A tyrosine near the C-terminus of the target, a GIY-YIG nuclease family protein from Streptomyces, offered a binding partner both its ring and its backbone. The partner here was a nanobody. All structures and binding outcomes described were computed predictions, and none was measured.

Target sequence: MRVQGRAREEVRAFLSEDGFREHRLYVLEIAGSHPHIKIGYSSDPWGRLTQHIGEMNRWYHTLIRAHVSEPLSDKHSGRQAEDRAHSFMRRLYPVAAPSSRETFMGTDFNAGTACVDVAVSLTKYPACA

Starting nanobody: QVQLVESGGGLVQPGGSLRLSCVASGFTISTSIINWFRQAPGKEREFVAGVPSGGIPWYYADSVKGRFTVSRDDAKNTVYLQMNSLKPEDTGVYYCKRRSPTSAKALWGQGTQVTVSS

Computed backbone of the complex, before any changes:
Amino acid sequence: MRVQGRAREEVRAFLSEDGFREHRLYVLEIAGSHPHIKIGYSSDPWGRLTQHIGEMNRWYHTLIRAHVSEPLSDKHSGRQAEDRAHSFMRRLYPVAAPSSRETFMGTDFNAGTACVDVAVSLTKYPACA
Amino acid sequence: QVQLVESGGGLVQPGGSLRLSCVASGFTISTSIINWFRQAPGKEREFVAGVPSGGIPWYYADSVKGRFTVSRDDAKNTVYLQMNSLKPEDTGVYYCKRRSPTSAKALWGQGTQVTVSS
């Protein structure tokens, strides 16, 4: 699909600057019968995106946009940032989200990318004690 | 070519106010996430506030919540940080930062010095 191919190509271009096996958060905007946002963490974001696209295809969903965060230093930081991003999303959409830990219905992709980028920034640059 | 330039820093007494500007050139801020950070002497850089696009709530570090306000003017390609009720612990160099849409490398401004001292 034209939209899905463009979204995937943008992620590929982004990752090719830095390497494909870094700890990152990602945001997926998914269209179909149940439109939703997925926010997750992976140490292999390209592989994880490919897996998600396979799942979308099986359930007649389509990737509209994707966002990949700046890298985090390790798995622990990645999971911390992921938890923060999920918490920020739940605060923004307390009634409609989430249908699971990483899936948010009735939400906005830009809100997801903002929550992820702020969560990563807070994890990489924490306030002084 | 592509850059962020902070300005508006200076020396101010405790309880005073300053308004910082972050002017973008070479790209449009309307689709960018631009965040404010600060670094005190001898300390690591820390997150201050986020300026997301489109109706999304602003995020503030707890230490500045209620005192600092972020805003943006897309027509002037500028992001602002209004700092009120300034404290000596707010002293530091303030930076704005943009995540590149096509690269993992962040774009940082050069910073503007804020000094809060009696």

With each chain numbered sequentially, that residue was target Tyr125. Binder framework residues Phe37, Arg45 and Trp108 lay against it, and Phe47 shared a backbone hydrogen bond with it. Each step made replacements in the baseline, the best binder up to that point.

## Step 1: Asn35 and Tyr59

With Asn35His + Tyr59Arg, the binder was predicted to hold the target far less firmly. Asn35 in CDR1 had skirted target Asp117, Val118 and Ser121, while Tyr59 in CDR2 had covered target Phe88 and Val118. The variant could not be placed reliably. A charge on that nonpolar patch may have been costly, although neither replacement was tested alone.

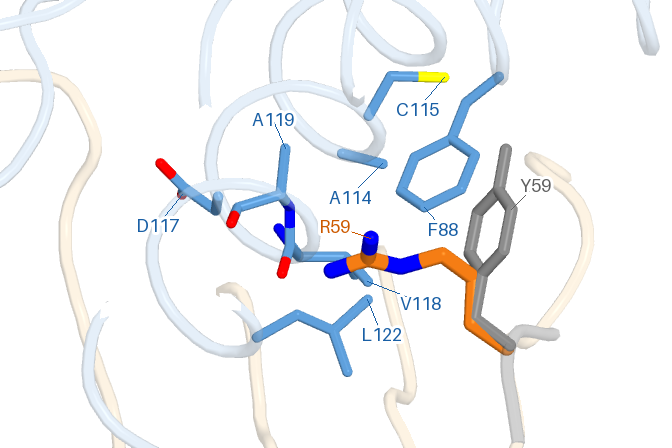
Tyr59Arg is overlaid on the earlier pose, old side chain gray and new orange, with target residues including Phe88, Val118 and Leu122 in blue. Here and below, any dashes link polar atoms that lie close in one sampled model; some don't hold up in repeat predictions, and the text doesn't count them.

## Step 2: Ile56 and Tyr59

Ile56Leu + Tyr59Ile left predicted binding neither tighter nor looser, and the baseline stood. In CDR2, Leu56 kept target Ala111 and added Tyr93. Ile59 met target Phe88 and Val118 as tyrosine had, suggesting that a nonpolar side chain could serve without a ring.

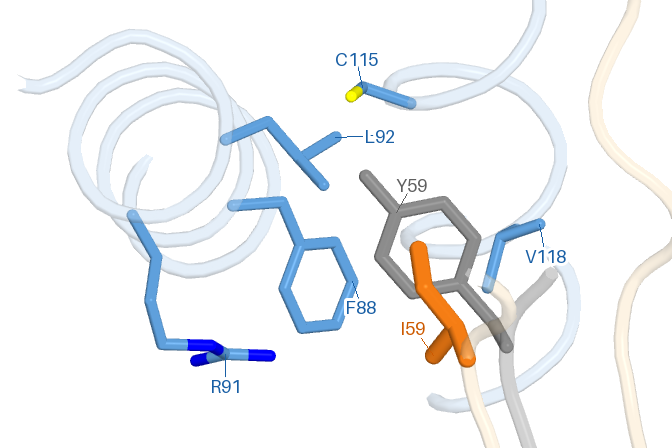
Tyr59Ile is shown near target Phe88, Leu92 and Val118.

## Step 3: Ile33 and Ser103

As modelled, Ile33Val + Ser103Gly made the nanobody bind worse. Ile33 in CDR1 had spanned target Thr113, Ala114 and Asp117, but the shorter valine retained only Ala114. Position 103 in CDR3 stayed marginal, while binder Arg99 lost target Phe14 and a hydrogen bond to the Val68 backbone. Reduced reach at position 33 may have contributed.

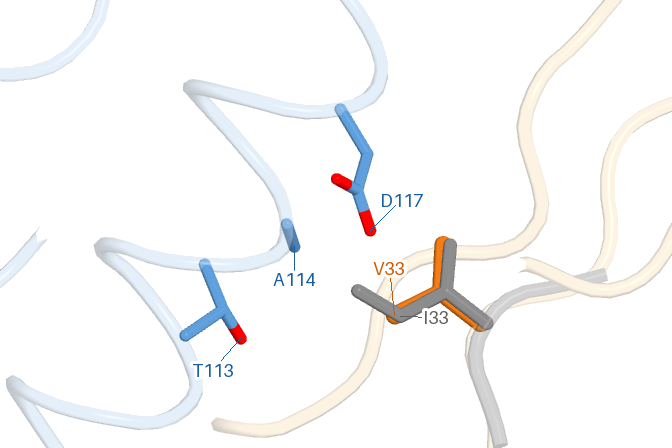
Ile33Val is shown with target Thr113, Ala114 and Asp117.

## Step 4: Ser100 and Thr102

The computed outcome of Ser100Pro + Thr102Phe was a loss of engagement. In CDR3, Phe102 settled against target Glu10 where threonine had made only glancing contacts, but Pro100 found no lasting partner and binder Arg99 left target Phe14. Stiffness or bulk may have hindered the loop's fit.

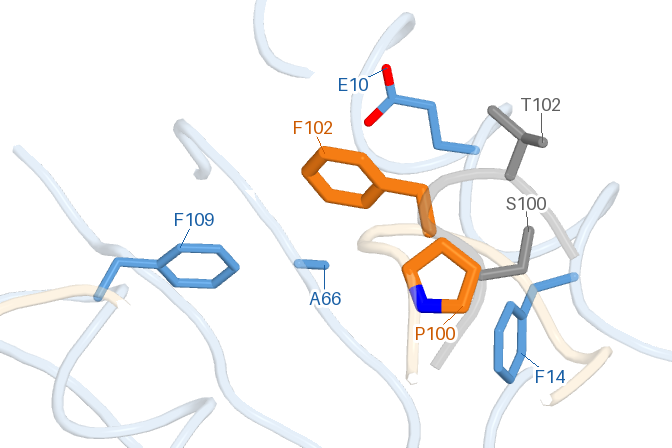
Ser100Pro + Thr102Phe is shown near target Glu10 and Phe14, with the old binder overlaid on the new pose.

## Step 5: Ile33 and Ala106

The Ile33Met + Ala106Thr variant looked like a better binder in the prediction and became the baseline. Flexible Met33 rested on target Thr113 and Asp117, though no longer on Ala114, and Thr106 only grazed target Glu70, as alanine had. Binder Glu46 gained packing against target Cys128, while binder Arg99 lost its packing against target His67. These exchanges did not clearly explain the gain.

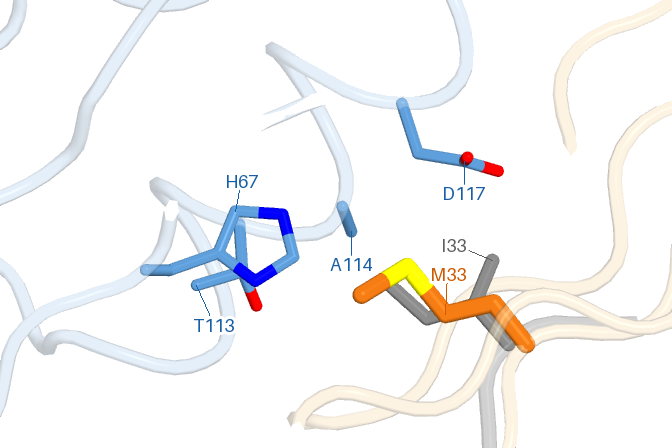
Ile33Met is shown with target His67, Thr113, Ala114 and Asp117.

## Step 6: Pro52 and Pro57

With Pro52Leu + Pro57Ile, the binder was expected to hold the target more firmly, and both CDR2 replacements were kept. Pro52 had scarcely reached target Ala114, whereas leucine nestled among target Phe88, Leu92, Cys115 and Val118. Ile57 preserved the contact with target Leu92. Fuller coverage of this hydrophobic patch was a plausible cause, although removing two prolines could also have relaxed the loop.

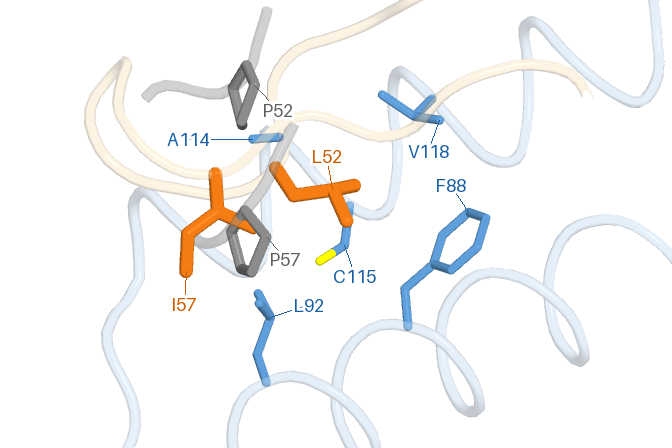
Pro52Leu + Pro57Ile is shown with target Phe88, Leu92, Cys115 and Val118, the old binder overlaid on the new pose.

## Step 7: Asn35 and Ile57

Asn35Tyr + Ile57Glu made predicted binding far looser. In this baseline Asn35 hydrogen-bonded to target Asp117, which the bulkier tyrosine merely brushed. Glu57 largely gave up target Leu92, presumably a poor partner for a carboxylate. Binder Lys43 and Glu46 also stopped packing against target Cys128.

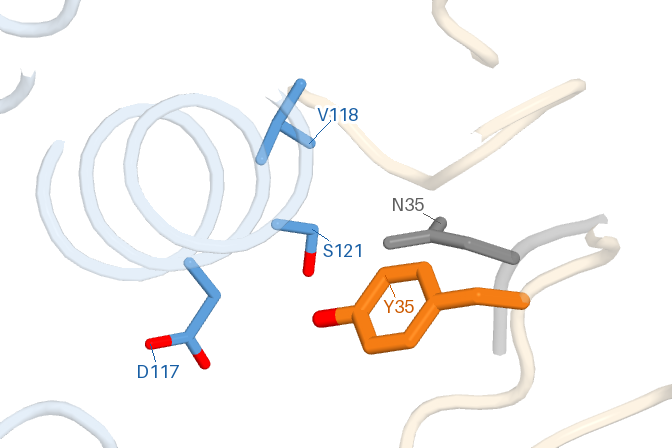
Asn35Tyr is shown with target Asp117, Val118 and Ser121.

## Step 8: Thr102 and Ala104

As computed, Thr102Gly + Ala104Gly made the nanobody bind better, giving a new baseline. Position 104 surrendered its packing against target Phe14 and Asp18, but the Gly102 backbone hydrogen-bonded to target His67. Binder Lys97 gained a hydrogen bond to target Ser121, Arg99 a salt bridge to target Asp117, and Pro101 a contact with target Phe109. The glycines probably let CDR3 adopt a closer-fitting shape.

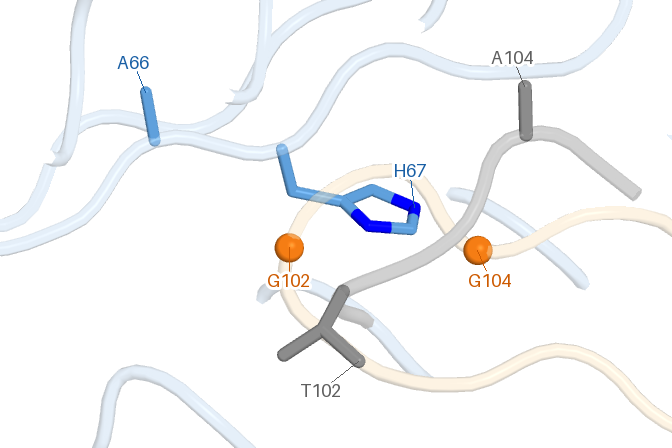
Thr102Gly + Ala104Gly is shown with target Ala66 and His67, the old binder overlaid on the new pose.

## Step 9: Lys97 and Arg99

The predicted outcome of Lys97Thr + Arg99Leu was a large loss of engagement. Salt bridges from Lys97 to target Glu70 and from Arg99 to target Asp117 vanished, along with both residues' hydrogen bonds. The binder docked differently, placing Leu99 against target Phe88, Arg91 and Leu92. The two charges had apparently helped to orient it.

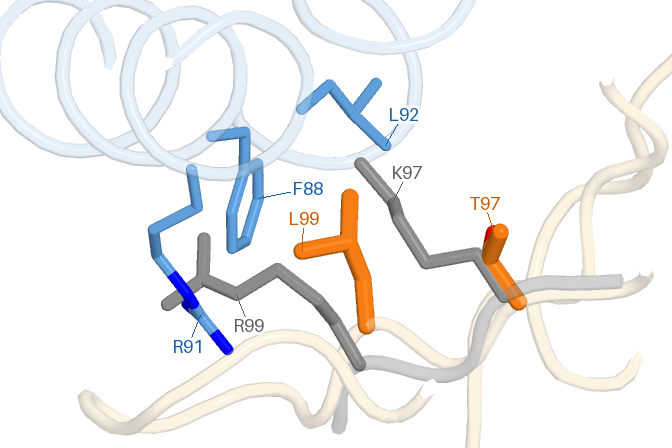
Lys97Thr + Arg99Leu is shown with target Phe88, Arg91 and Leu92, the old binder overlaid on the new pose.

## Step 10: Arg99 and Ser100

The modelled Arg99Asn + Ser100Ala variant looked like a much worse binder than the baseline. Asn99 still touched target Asp117, but lacked the salt bridge and the hydrogen bond to the target's Val68 backbone. Position 100 remained peripheral, and binder Lys97 lost its bond to target Ser121. Arginine's length and charge both seemed to matter.

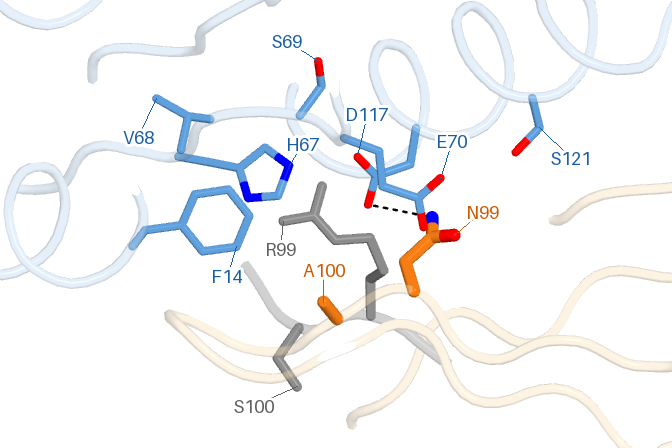
Arg99Asn + Ser100Ala is shown near target Val68, Glu70 and Asp117.

## Step 11: Asn35 and Ser103

With Asn35His + Ser103Thr, the binder was predicted to hold the target about as firmly, so the baseline stayed. His35 pressed against target Asp117 and Val118 and hydrogen-bonded to Ser121. Thr103 added target Glu10 and Val11 to serine's contact with Phe14. Losses elsewhere, including binder Phe47 against target Val118, may have offset these gains. Histidine's tolerance here cast suspicion on Tyr59Arg in step 1.

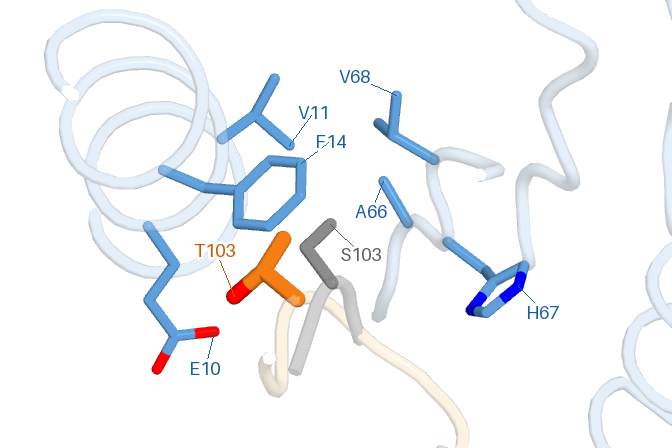
Ser103Thr is shown near target Glu10, Val11 and Phe14.

## Step 12: Leu52 and Ser100

Leu52Tyr + Ser100Thr was expected to give a looser binder. Tyr52 abandoned target Phe88, Cys115 and Val118 for Asn110, Ala111 and Ala114, hydrogen-bonding to target Asp108 and the Ala111 backbone. Thr100 remained marginal, and binder Lys97 again lost its bond to target Ser121. The ring may have been too large for leucine's seat.

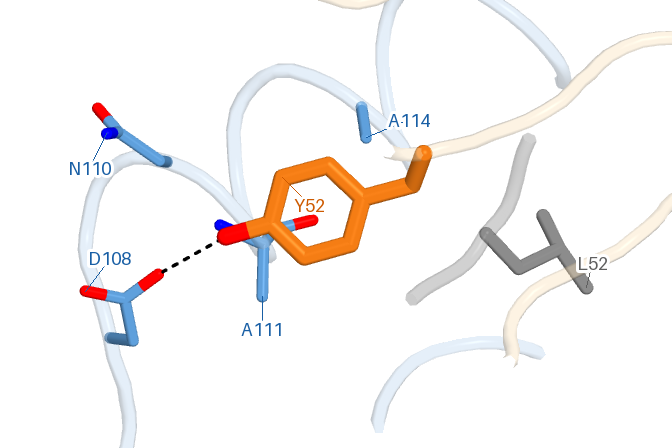
Leu52Tyr is shown with target Asp108, Asn110, Ala111 and Ala114, the old binder overlaid on the new pose.

## Step 13: Gly50 and Thr106

In the prediction, Gly50Met + Thr106Asn made the nanobody bind far worse. Asn106 kept the hydrogen bond that threonine now made to target Glu70. Met50 pressed against target Asp117 and Val118, where glycine had hardly touched, and the pose shifted. Binder Phe37 and Arg45 lost contacts, and binder Arg99 approached the like charge of target Arg24. Added bulk may have levered the surfaces out of register.

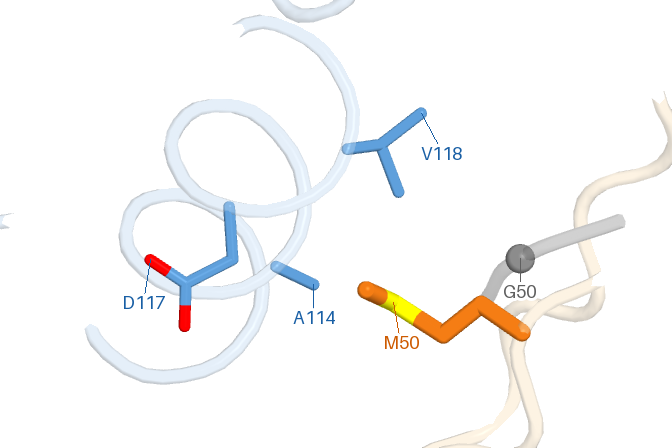
Gly50Met is shown with target Ala114, Asp117 and Val118.

## Step 14: Leu52 and Lys97

The computed outcome of Leu52Val + Lys97Arg was essentially no change in engagement, and neither was kept. Val52 remained on the hydrophobic patch, against target Leu92 and Val118. Arg97 reproduced lysine's bonds to target Glu70 and Ser121. Conserving the chemistry apparently sufficed.

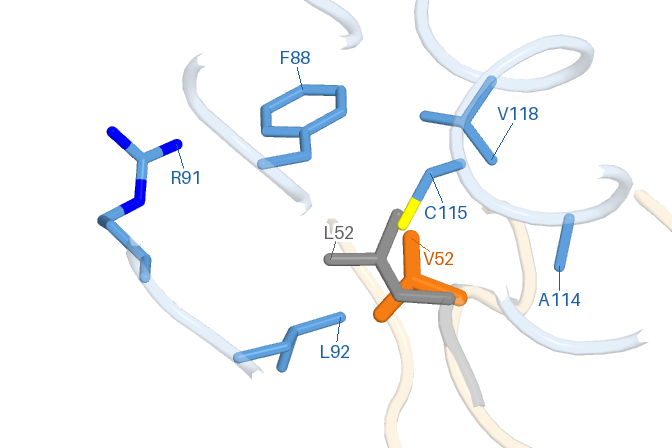
Leu52Val is shown near target Phe88, Leu92 and Val118.

## Step 15: Ser100 and Ser103

As modelled, the Ser100Thr + Ser103Ile variant looked like neither a better nor a worse binder, and the baseline held. The Thr100 backbone gained a hydrogen bond to target His67, and Ile103 extended from target Phe14 onto Glu10 and Val11. These extra contacts brought no evident benefit, for unclear reasons.

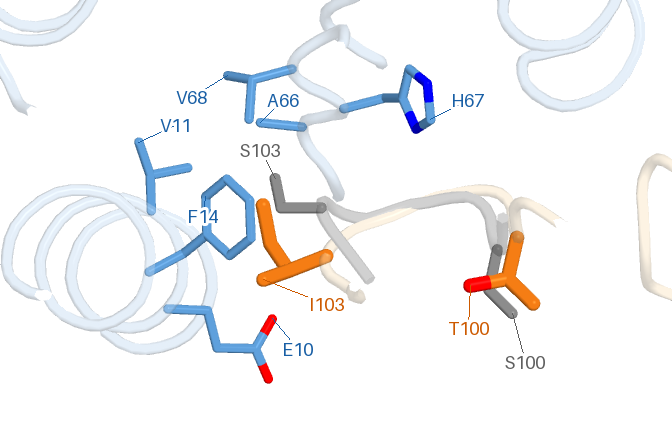
Ser100Thr + Ser103Ile is shown near target Glu10, Val11, Phe14 and His67.

## Step 16: Val51 and Ser100

With Val51Leu + Ser100Ile, the binder was predicted to hold the target less firmly. Leu51, like valine, only skimmed target Ala114 and Val118, and Ile100 lost serine's faint contact with target His67. The bond from binder Lys97 to target Ser121 disappeared, suggesting an indirect effect on loop shape.

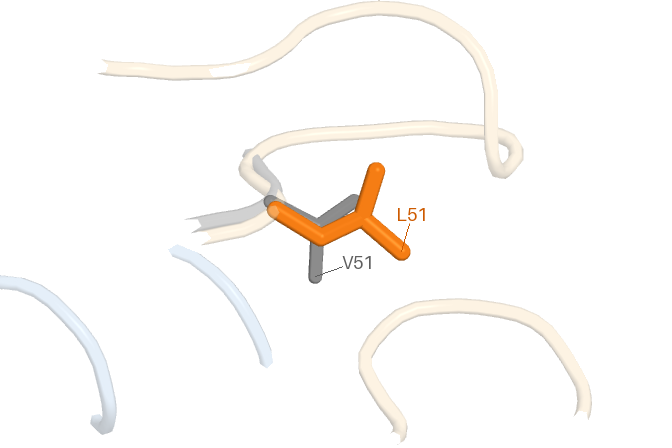
Val51Leu is shown with no target residue close enough to draw.

## What the target favored

The best design came from step 8 and was predicted to bind far better than the start. It carried Ile33Met + Pro52Leu + Pro57Ile + Thr102Gly + Ala104Gly + Ala106Thr.

Final nanobody: QVQLVESGGGLVQPGGSLRLSCVASGFTISTSMINWFRQAPGKEREFVAGVLSGGIIWYYADSVKGRFTVSRDDAKNTVYLQMNSLKPEDTGVYYCKRRSPGSGKTLWGQGTQVTVSS

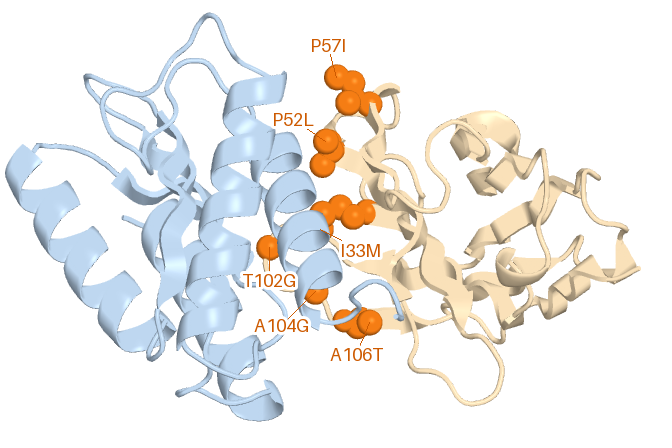
The final complex is shown with the target pale blue, the binder pale orange and side chains differing from the start as orange spheres.

The predictions favored a binder whose framework Phe37, Arg45, Phe47 and Trp108 stayed around target Tyr125, with lysine or arginine at position 97 facing target Glu70 and arginine at 99 facing target Asp117. The target's patch of Phe88, Leu92 and Val118 suited leucine or valine at binder position 52, isoleucine at 57, and tyrosine or isoleucine at 59. Binder Met33 with Thr106, and Gly102 with Gly104, were favored as pairs.

The predictions disfavored variants that removed the binder's Arg99, put charge at 57 or 59, added bulk at 50, placed tyrosine at 35 or 52, shortened 33, or set proline or isoleucine at 100. Each of these came with a second replacement, so its individual cost remained an inference.